# Fitting a minibinder to a PHP-family phosphoesterase

This site poses a problem of mixed chemistry: exposed hydrophobic side chains lie among loop backbone groups and many carboxylates, so a binder must cover greasy surface while accommodating the charges around it. The target is a putative metal-dependent phosphoesterase of the PHP family from Spirochaetaceae, possibly one domain of it. Every structure and binding outcome here comes from computation rather than experiment.

Target sequence: MKSSRLRLVADLHNHSCVSPCAALEMSPRAMAERARELGIDILGLTDHNTTANCPAFGYWCRELGIIPVFGMEITTIEELHVLALFATEQAASAFDAELFPLYRSIPNRPERWGDQVIVDKDDMIIGEIELHLTSGAMQIGLTELAGRIRIAGGMCIPAHIDRPTTSVTSQLGALPPGDFSALEIVRLPPPIGTRGLPLVCDSDAHYLADMGKRSFVAEMTRPDFSSLQEAVEAGRVQLSVVG

Starting binder sequence: MDYFRDLLMPPNKDFLNKKLDRYGVDEEELDEALRKLYEIYKEDFEAARRARSSSSSSDDRRRARRELNLLLMVLIERLLQFIRRQREEEDEDE

The predicted pose of the binder on its target:
Amino acid sequence: MKSSRLRLVADLHNHSCVSPCAALEMSPRAMAERARELGIDILGLTDHNTTANCPAFGYWCRELGIIPVFGMEITTIEELHVLALFATEQAASAFDAELFPLYRSIPNRPERWGDQVIVDKDDMIIGEIELHLTSGAMQIGLTELAGRIRIAGGMCIPAHIDRPTTSVTSQLGALPPGDFSALEIVRLPPPIGTRGLPLVCDSDAHYLADMGKRSFVAEMTRPDFSSLQEAVEAGRVQLSVVG
Amino acid sequence: MDYFRDLLMPPNKDFLNKKLDRYGVDEEELDEALRKLYEIYKEDFEAARRARSSSSSSDDRRRARRELNLLLMVLIERLLQFIRRQREEEDEDE
Repeated sequence: MKSSRLRLVADLHNHSCVSPCAALEMSPRAMAERARELGIDILGLTDHNTTANCPAFGYWCRELGIIPVFGMEITTIEELHVLALFATEQAASAFDAELFPLYRSIPNRPERWGDQVIVDKDDMIIGEIELHLTSGAMQIGLTELAGRIRIAGGMCIPAHIDRPTTSVTSQLGALPPGDFSALEIVRLPPPIGTRGLPLVCDSDAHYLADMGKRSFVAEMTRPDFSSLQEAVEAGRVQLSVVG
Repeated sequence: MDYFRDLLMPPNKDFLNKKLDRYGVDEEELDEALRKLYEIYKEDFEAARRARSSSSSSDDRRRARRELNLLLMVLIERLLQFIRRQREEEDEDE
């Protein structure tokens, strides 16, 4: 039996109010509501080095009929950014707990660097993260990290590889070995060899106004994470960016 | 404009009070900042006051509470940013 393909709009790289560089108003609720307004079908939460707001995010995505992707943007020992993306908040949380002993950073100074706020589904502030989430790094390299993400059932996507900072290009100048699902770009063409890996683009939003500024359409067989992963890894995507 | 803090649920009020204390913001500075902020965001402040006094059904109250909390989160951020910006401008003028 042949099934029709779904064409779903995805934006997999967004930061909530727990990320110090993101607006306090970037609550999981506000993000999910904004995604619905923009017609985004699949929304990823990828705060810097934490999954702490994933529970509230999952709640609101489910309430609004948005397919949630749970994860984080990890800073590797090379000081570049990688998306670790999972189907469930439980898988993301378990991976976060596995990786946390490797995180090296300093205490946050919110008056200087921004607040790192954990919220519940009702936007009640239930905690803060004391360790600064953007000045630290996980003591693990990109190639090994990619393997661990895959073992945990996730997608590994090196983030904004064409940025002048915290990217594969800026830190390494070339794409190292690794089990990557795709490469995230800001614009075409990529500045380094991709080994034929699929490309995606995402907003990297820190403010509601920036959500959806980059996205991609995935050609999927089912509206779930495993079908998204299959589509991305097969290159069945259409990017919103042009060169 | 001390009523702004009375609009906040306890966890969010505690958060704001902790930040004001950490920044060393006294009541005079807070009152001035809130007054200026009220002029900029008057409709948002008035909407927050109306939503807090709602006596609708329990489902309507829960929905209204959620709307209010998000609005108040935005106003907390605007207030804290406004205070930091005012202090930076004073330092630059010296």

The 94-residue binder meets the target mainly through its second and fourth helices. Each variant is compared with the baseline, the best design up to that point.

## Ile76 to Leu

Bearing the Ile76 to Leu swap, the binder is predicted to bind more strongly. On the fourth helix, isoleucine only grazes the target's loop residue Leu24, whereas leucine, branching farther from the backbone, settles against it. The binder's Arg84 also gains a salt bridge to target Asp115, while its Glu67 loses one to target Arg29. Leu76 joins the baseline.

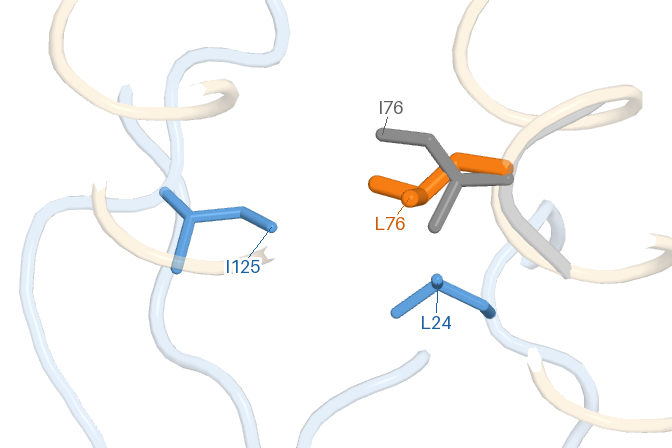
Ile76 to Leu beside target Leu24 and Ile125, with the old side chain gray, the new one orange and target residues blue. Throughout, dashed lines are the polar contacts of just the one model drawn; a bond that most other predictions lack is treated as absent in the text.

## Arg66 to Asn

Following Arg66 to Asn, the modelled complex is far less stable. Arginine, on the fourth helix, lies against target Trp60 and shares a backbone hydrogen bond with target Arg29. The variant has no reliable docking arrangement, perhaps because the shorter asparagine leaves this patch uncovered. Arg66 stays.

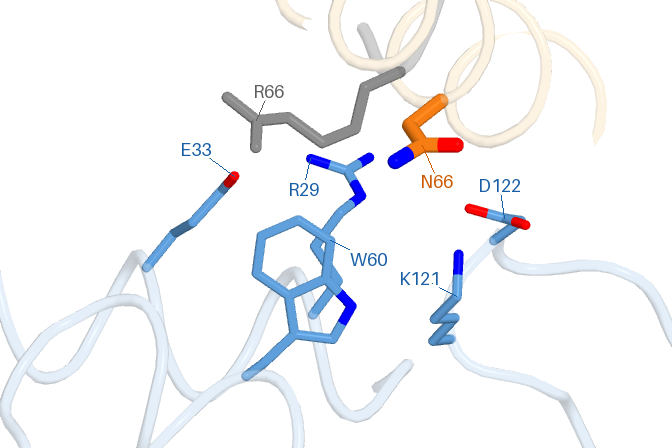
Arg66 to Asn, with target Arg29, Glu33, Trp60, Lys121 and Asp122.

## Asn12 to Leu and Glu77 to Asp

With Asn12 to Leu and Glu77 to Asp in place, predicted engagement is far worse, and the binder cannot be placed with confidence. In the baseline, Asn12 on the second helix hydrogen-bonds to the backbone of target Asp123 and Ile125, and Glu77 on the fourth to that of target Leu24 and Glu25. Leucine has no polar side-chain group and aspartate has less reach, so either could be responsible. Both are dropped.

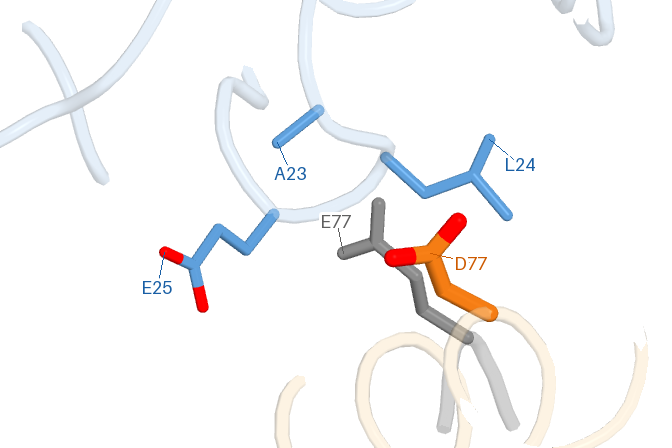
Glu77 to Asp, with target Ala23, Leu24 and Glu25.

## Pro11 to Ser and Glu77 to Tyr

The variant carrying Pro11 to Ser and Glu77 to Tyr is expected to bind far less tightly. Serine trades proline's packing against target Met124 for a hydrogen bond to the target's Ile125 backbone. Tyrosine still touches target Ala23 and Leu24 but loses glutamate's hydrogen bonds to that loop. Either loss could outweigh the new bond, and neither swap is kept.

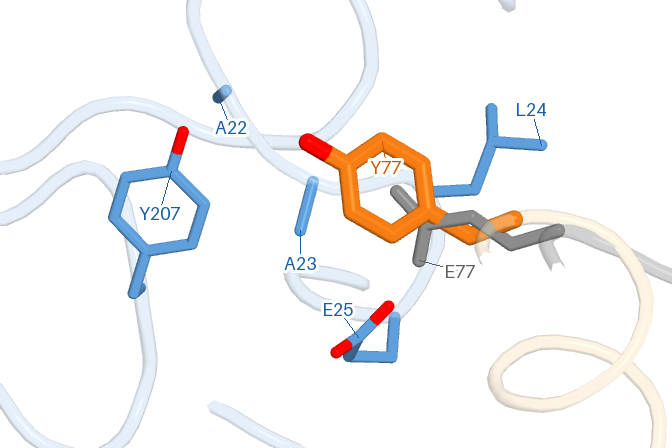
Glu77 to Tyr, with target Ala23, Leu24, Glu25 and Tyr207.

## Leu70 to Lys and Arg84 to Gly

As for Leu70 to Lys with Arg84 to Gly, predicted binding ends up worse. Both lie on the fourth helix. Lysine gives up leucine's packing against target Arg29 and Ala30 for a salt bridge to target Glu33. Glycine abandons arginine's contacts with target Glu111 and Asp115 and may loosen the helix. The new charge pair apparently cannot cover these costs, so the baseline stands.

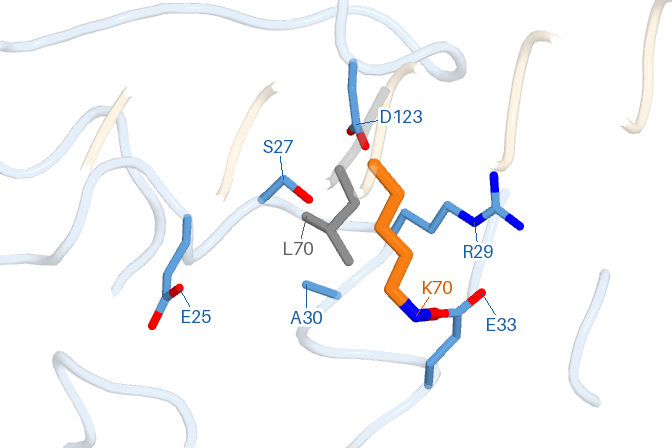
Leu70 to Lys, with target Arg29, Ala30 and Glu33.

## Glu77 to Gln

Bearing Glu77 to Gln, the binder has a higher predicted affinity. Glutamine keeps the packing against target Ala23 and Leu24 and the hydrogen bond to the Leu24 backbone, though not the one to target Glu25. The likely benefit is the removal of a negative charge next to Glu25 without shortening the side chain. Gln77 is carried forward.

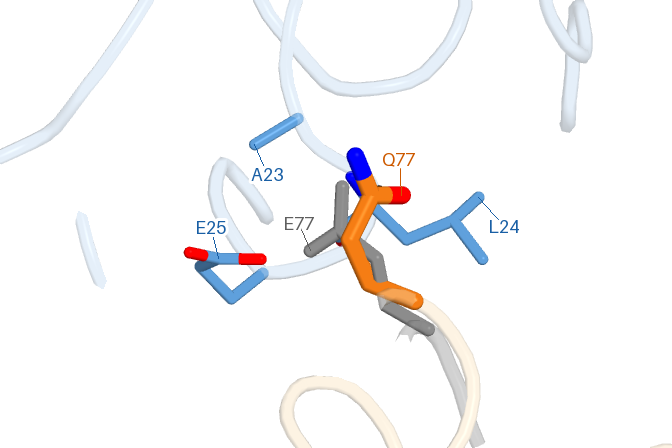
Glu77 to Gln, with target Ala23, Leu24 and Glu25.

## Val74 to Arg and Arg84 to Ile

Following Val74 to Arg and Arg84 to Ile, the complex is computed to be more stable. Valine, on the fourth helix, merely rests against target Glu25, while arginine adds a salt bridge. Isoleucine keeps position 84 against target Glu111 but loses the bridge to target Asp115, which is therefore dispensable here. Both enter the baseline, with their separate contributions unresolved.

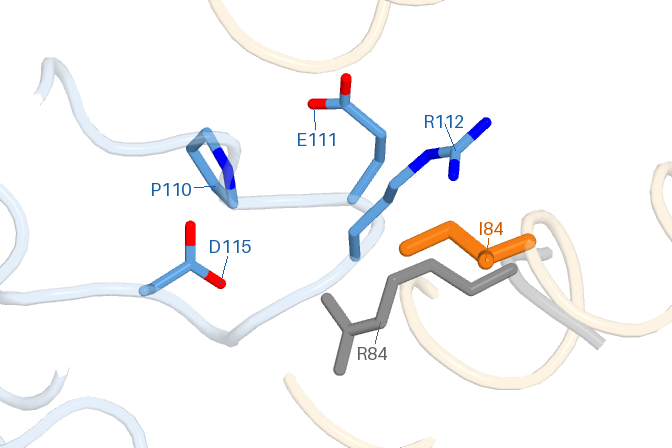
Arg84 to Ile, with target Pro110, Glu111, Arg112 and Asp115.

## Arg74 to Gln

With Arg74 to Gln in place, the target is engaged less well in the model. Glutamine still touches target Glu25 but cannot form the salt bridge. This lone swap suggests that the positive charge itself matters, and Arg74 remains.

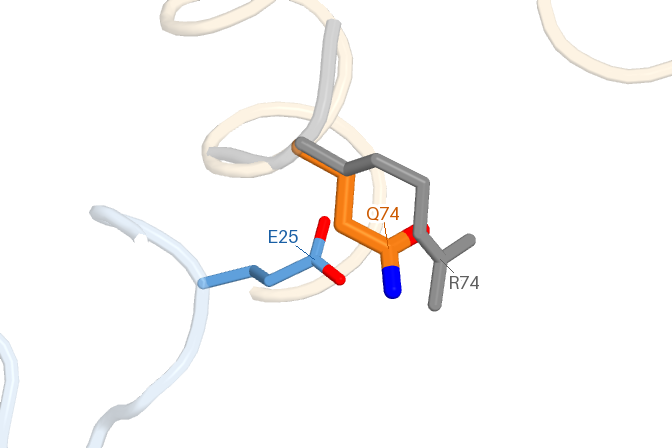
Arg74 to Gln, with target Glu25.

## Asn12 to Leu and Met73 to Phe

The variant with Asn12 to Leu and Met73 to Phe is predicted to bind far less tightly, and its position on the target is uncertain. Leucine again removes asparagine's hydrogen bonds to the target backbone. Flexible Met73, on the fourth helix, fits against target Leu24, Asp123 and Ile125, where a rigid ring might not. The causes cannot be separated, and both swaps are discarded.

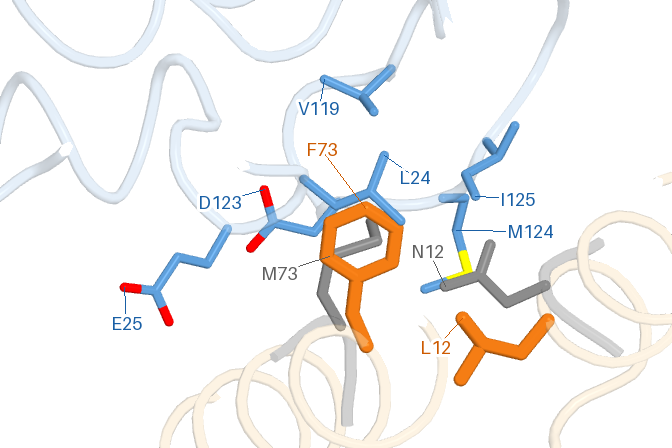
Met73 to Phe and Asn12 to Leu, laid onto the earlier design's pose, with target Leu24, Asp123, Met124 and Ile125.

## Leu20 to Met and Arg66 to Asn

As for Leu20 to Met with Arg66 to Asn, predicted binding ends up better. Neither leucine nor methionine at position 20, on the second helix, makes steady target contact. Asn66 lies against target Glu33, while the binder's Arg62 takes over Arg66's contacts with target Arg29 and Trp60 and adds a salt bridge to Glu33.

That handover may explain why Asn66 is now tolerated. The contacts do not show whether Met20 or the intervening swaps make it possible. Both changes are kept.

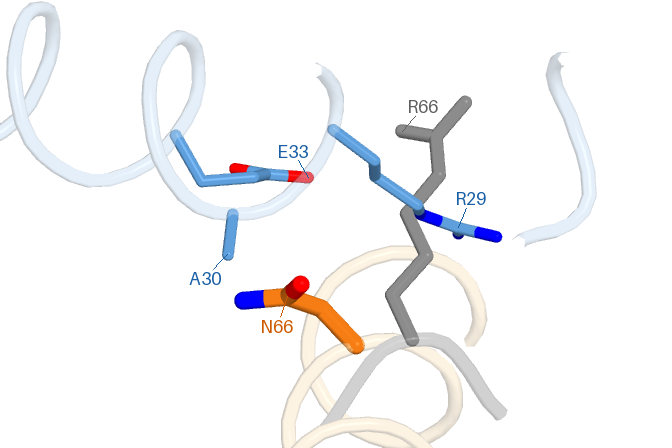
Arg66 to Asn, with the old binder laid onto the new pose beside target Arg29, Ala30 and Glu33.

## Leu70 to Trp

Bearing Leu70 to Trp, the binder is expected to bind far more weakly, and no dependable complex emerges. Leucine now nestles against target Glu25, Ala30 and Leu208, a space probably too small for an indole ring. Leu70 stays.

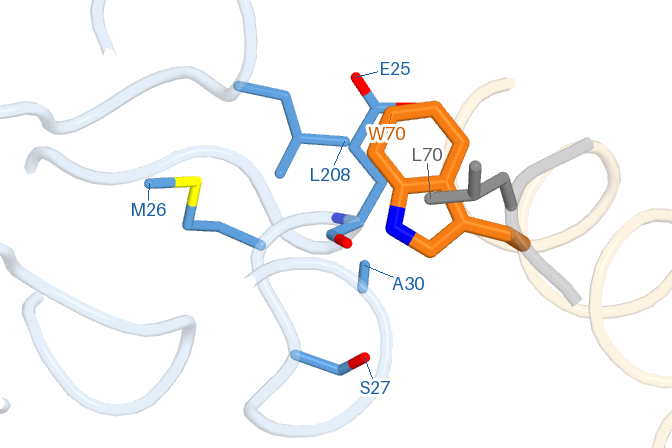
Leu70 to Trp, laid onto the earlier design's pose, with target Glu25, Ala30 and Leu208.

## Leu70 to Ile and Ile83 to Met

Following Leu70 to Ile and Ile83 to Met, the modelled complex is more stable. Ile70 keeps the contacts with target Ala30 and Leu208 but leaves target Glu25. Position 83, on the fourth helix, has no lasting target contact before or after.

Elsewhere, the binder's Lys18 gains a salt bridge to target Glu130 and its Tyr23 a hydrogen bond to the target's Glu111 backbone, while its Asn12 loses the bond to target Asp123. A small shift in seating may be the benefit, though neither swap can be credited alone. Both are adopted.

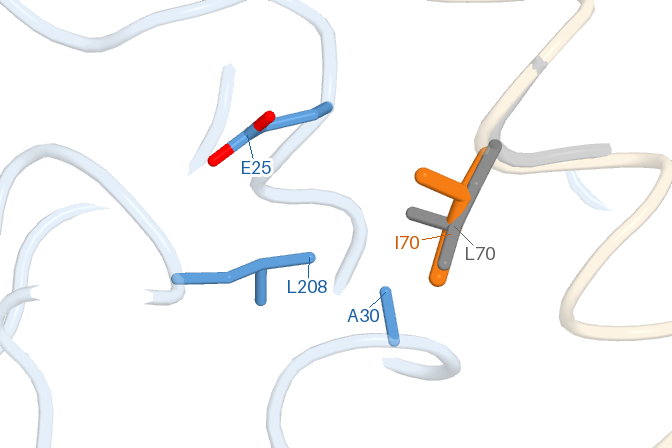
Leu70 to Ile, with target Glu25, Ala30 and Leu208.

## Phe15 to Arg

With Phe15 to Arg in place, predicted engagement is far worse, with no trustworthy binding mode. The ring, on the second helix, covers target Val117, Ile125 and Glu128. Despite the nearby carboxylates, arginine presumably cannot replace that hydrophobic packing. Phe15 is retained.

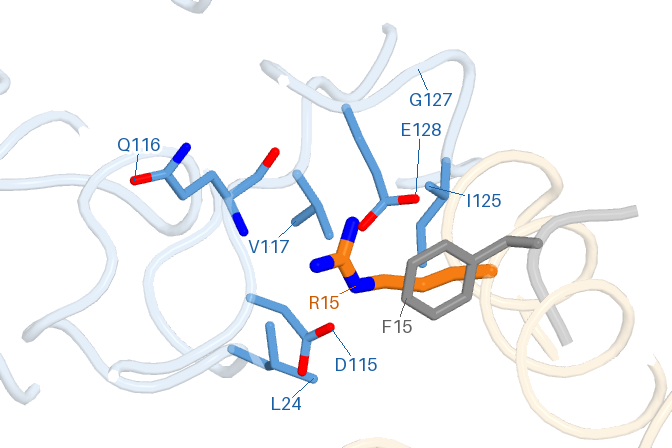
Phe15 to Arg, laid onto the earlier design's pose, with target Asp115, Val117, Ile125 and Glu128.

## Asn12 to Val and Asp21 to Lys

The variant combining Asn12 to Val and Asp21 to Lys is computed to bind far less tightly and finds no convincing placement. Valine cannot supply asparagine's side-chain hydrogen bond to the target's Ile125 backbone. Asp21, on the same helix, has no steady target contact, making position 12 the likelier cause. Neither swap is kept.

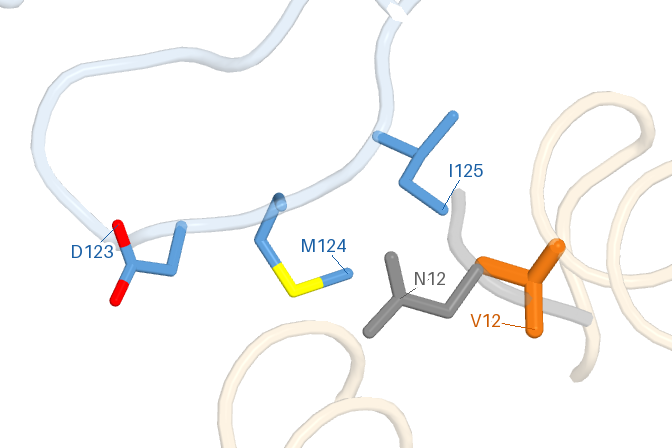
Asn12 to Val, with target Asp123, Met124 and Ile125.

## Glu90 to Lys

As for Glu90 to Lys, predicted binding is about the same as before. This position, late in the fourth helix, makes no sustained target contact with either charge. The baseline keeps Glu90.

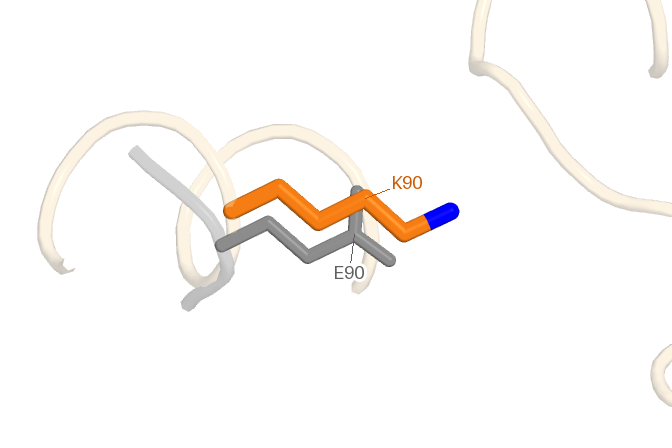
Glu90 to Lys, with no target residue close enough to be drawn.

## What the target asks of a binder

The best design carries Met20, Asn66, Ile70, Arg74, Leu76, Gln77, Met83 and Ile84. It is predicted to bind far better than the starting design, through a confidently modelled interface.

Final binder sequence: MDYFRDLLMPPNKDFLNKKMDRYGVDEEELDEALRKLYEIYKEDFEAARRARSSSSSSDDRRRARNELNILLMRLLQRLLQFMIRQREEEDEDE

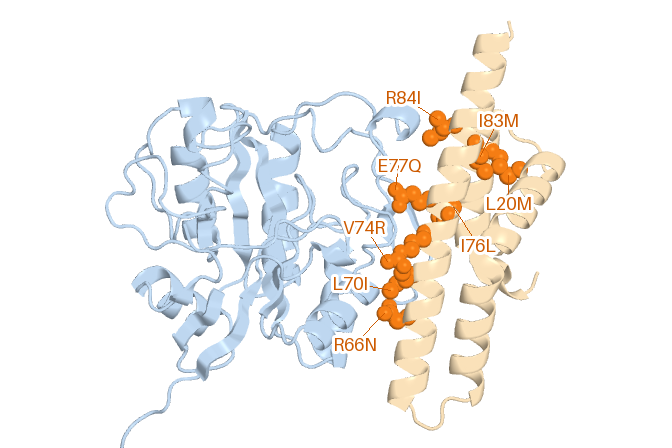
The whole final complex, with the target pale blue, the binder pale orange and side chains that differ from the start as orange spheres.

On the binder's second helix, the predictions favor Phe15 over target Val117 and Ile125, with Pro11 against target Met124 and Asn12 bonding to the loop backbone. Every variant with a hydrophobic residue at position 12 fares far worse, although each includes another swap. Lys18, Lys19 and Arg22 pair with the surrounding target carboxylates, but are untested by swaps.

On the fourth helix, the predictions favor Met73 and Leu76 against target Leu24, a neutral amide at 77 that reaches that residue's backbone, and a positive charge at 74 facing target Glu25. Position 70 suits a medium aliphatic side chain against target Ala30 and Leu208. An arginine, from position 62 or 66, covers target Trp60.

The models argue against a bulky ring at 70, arginine in place of Phe15, a negative charge beside target Glu25, and stripping the arginine from target Trp60 when no other takes its place.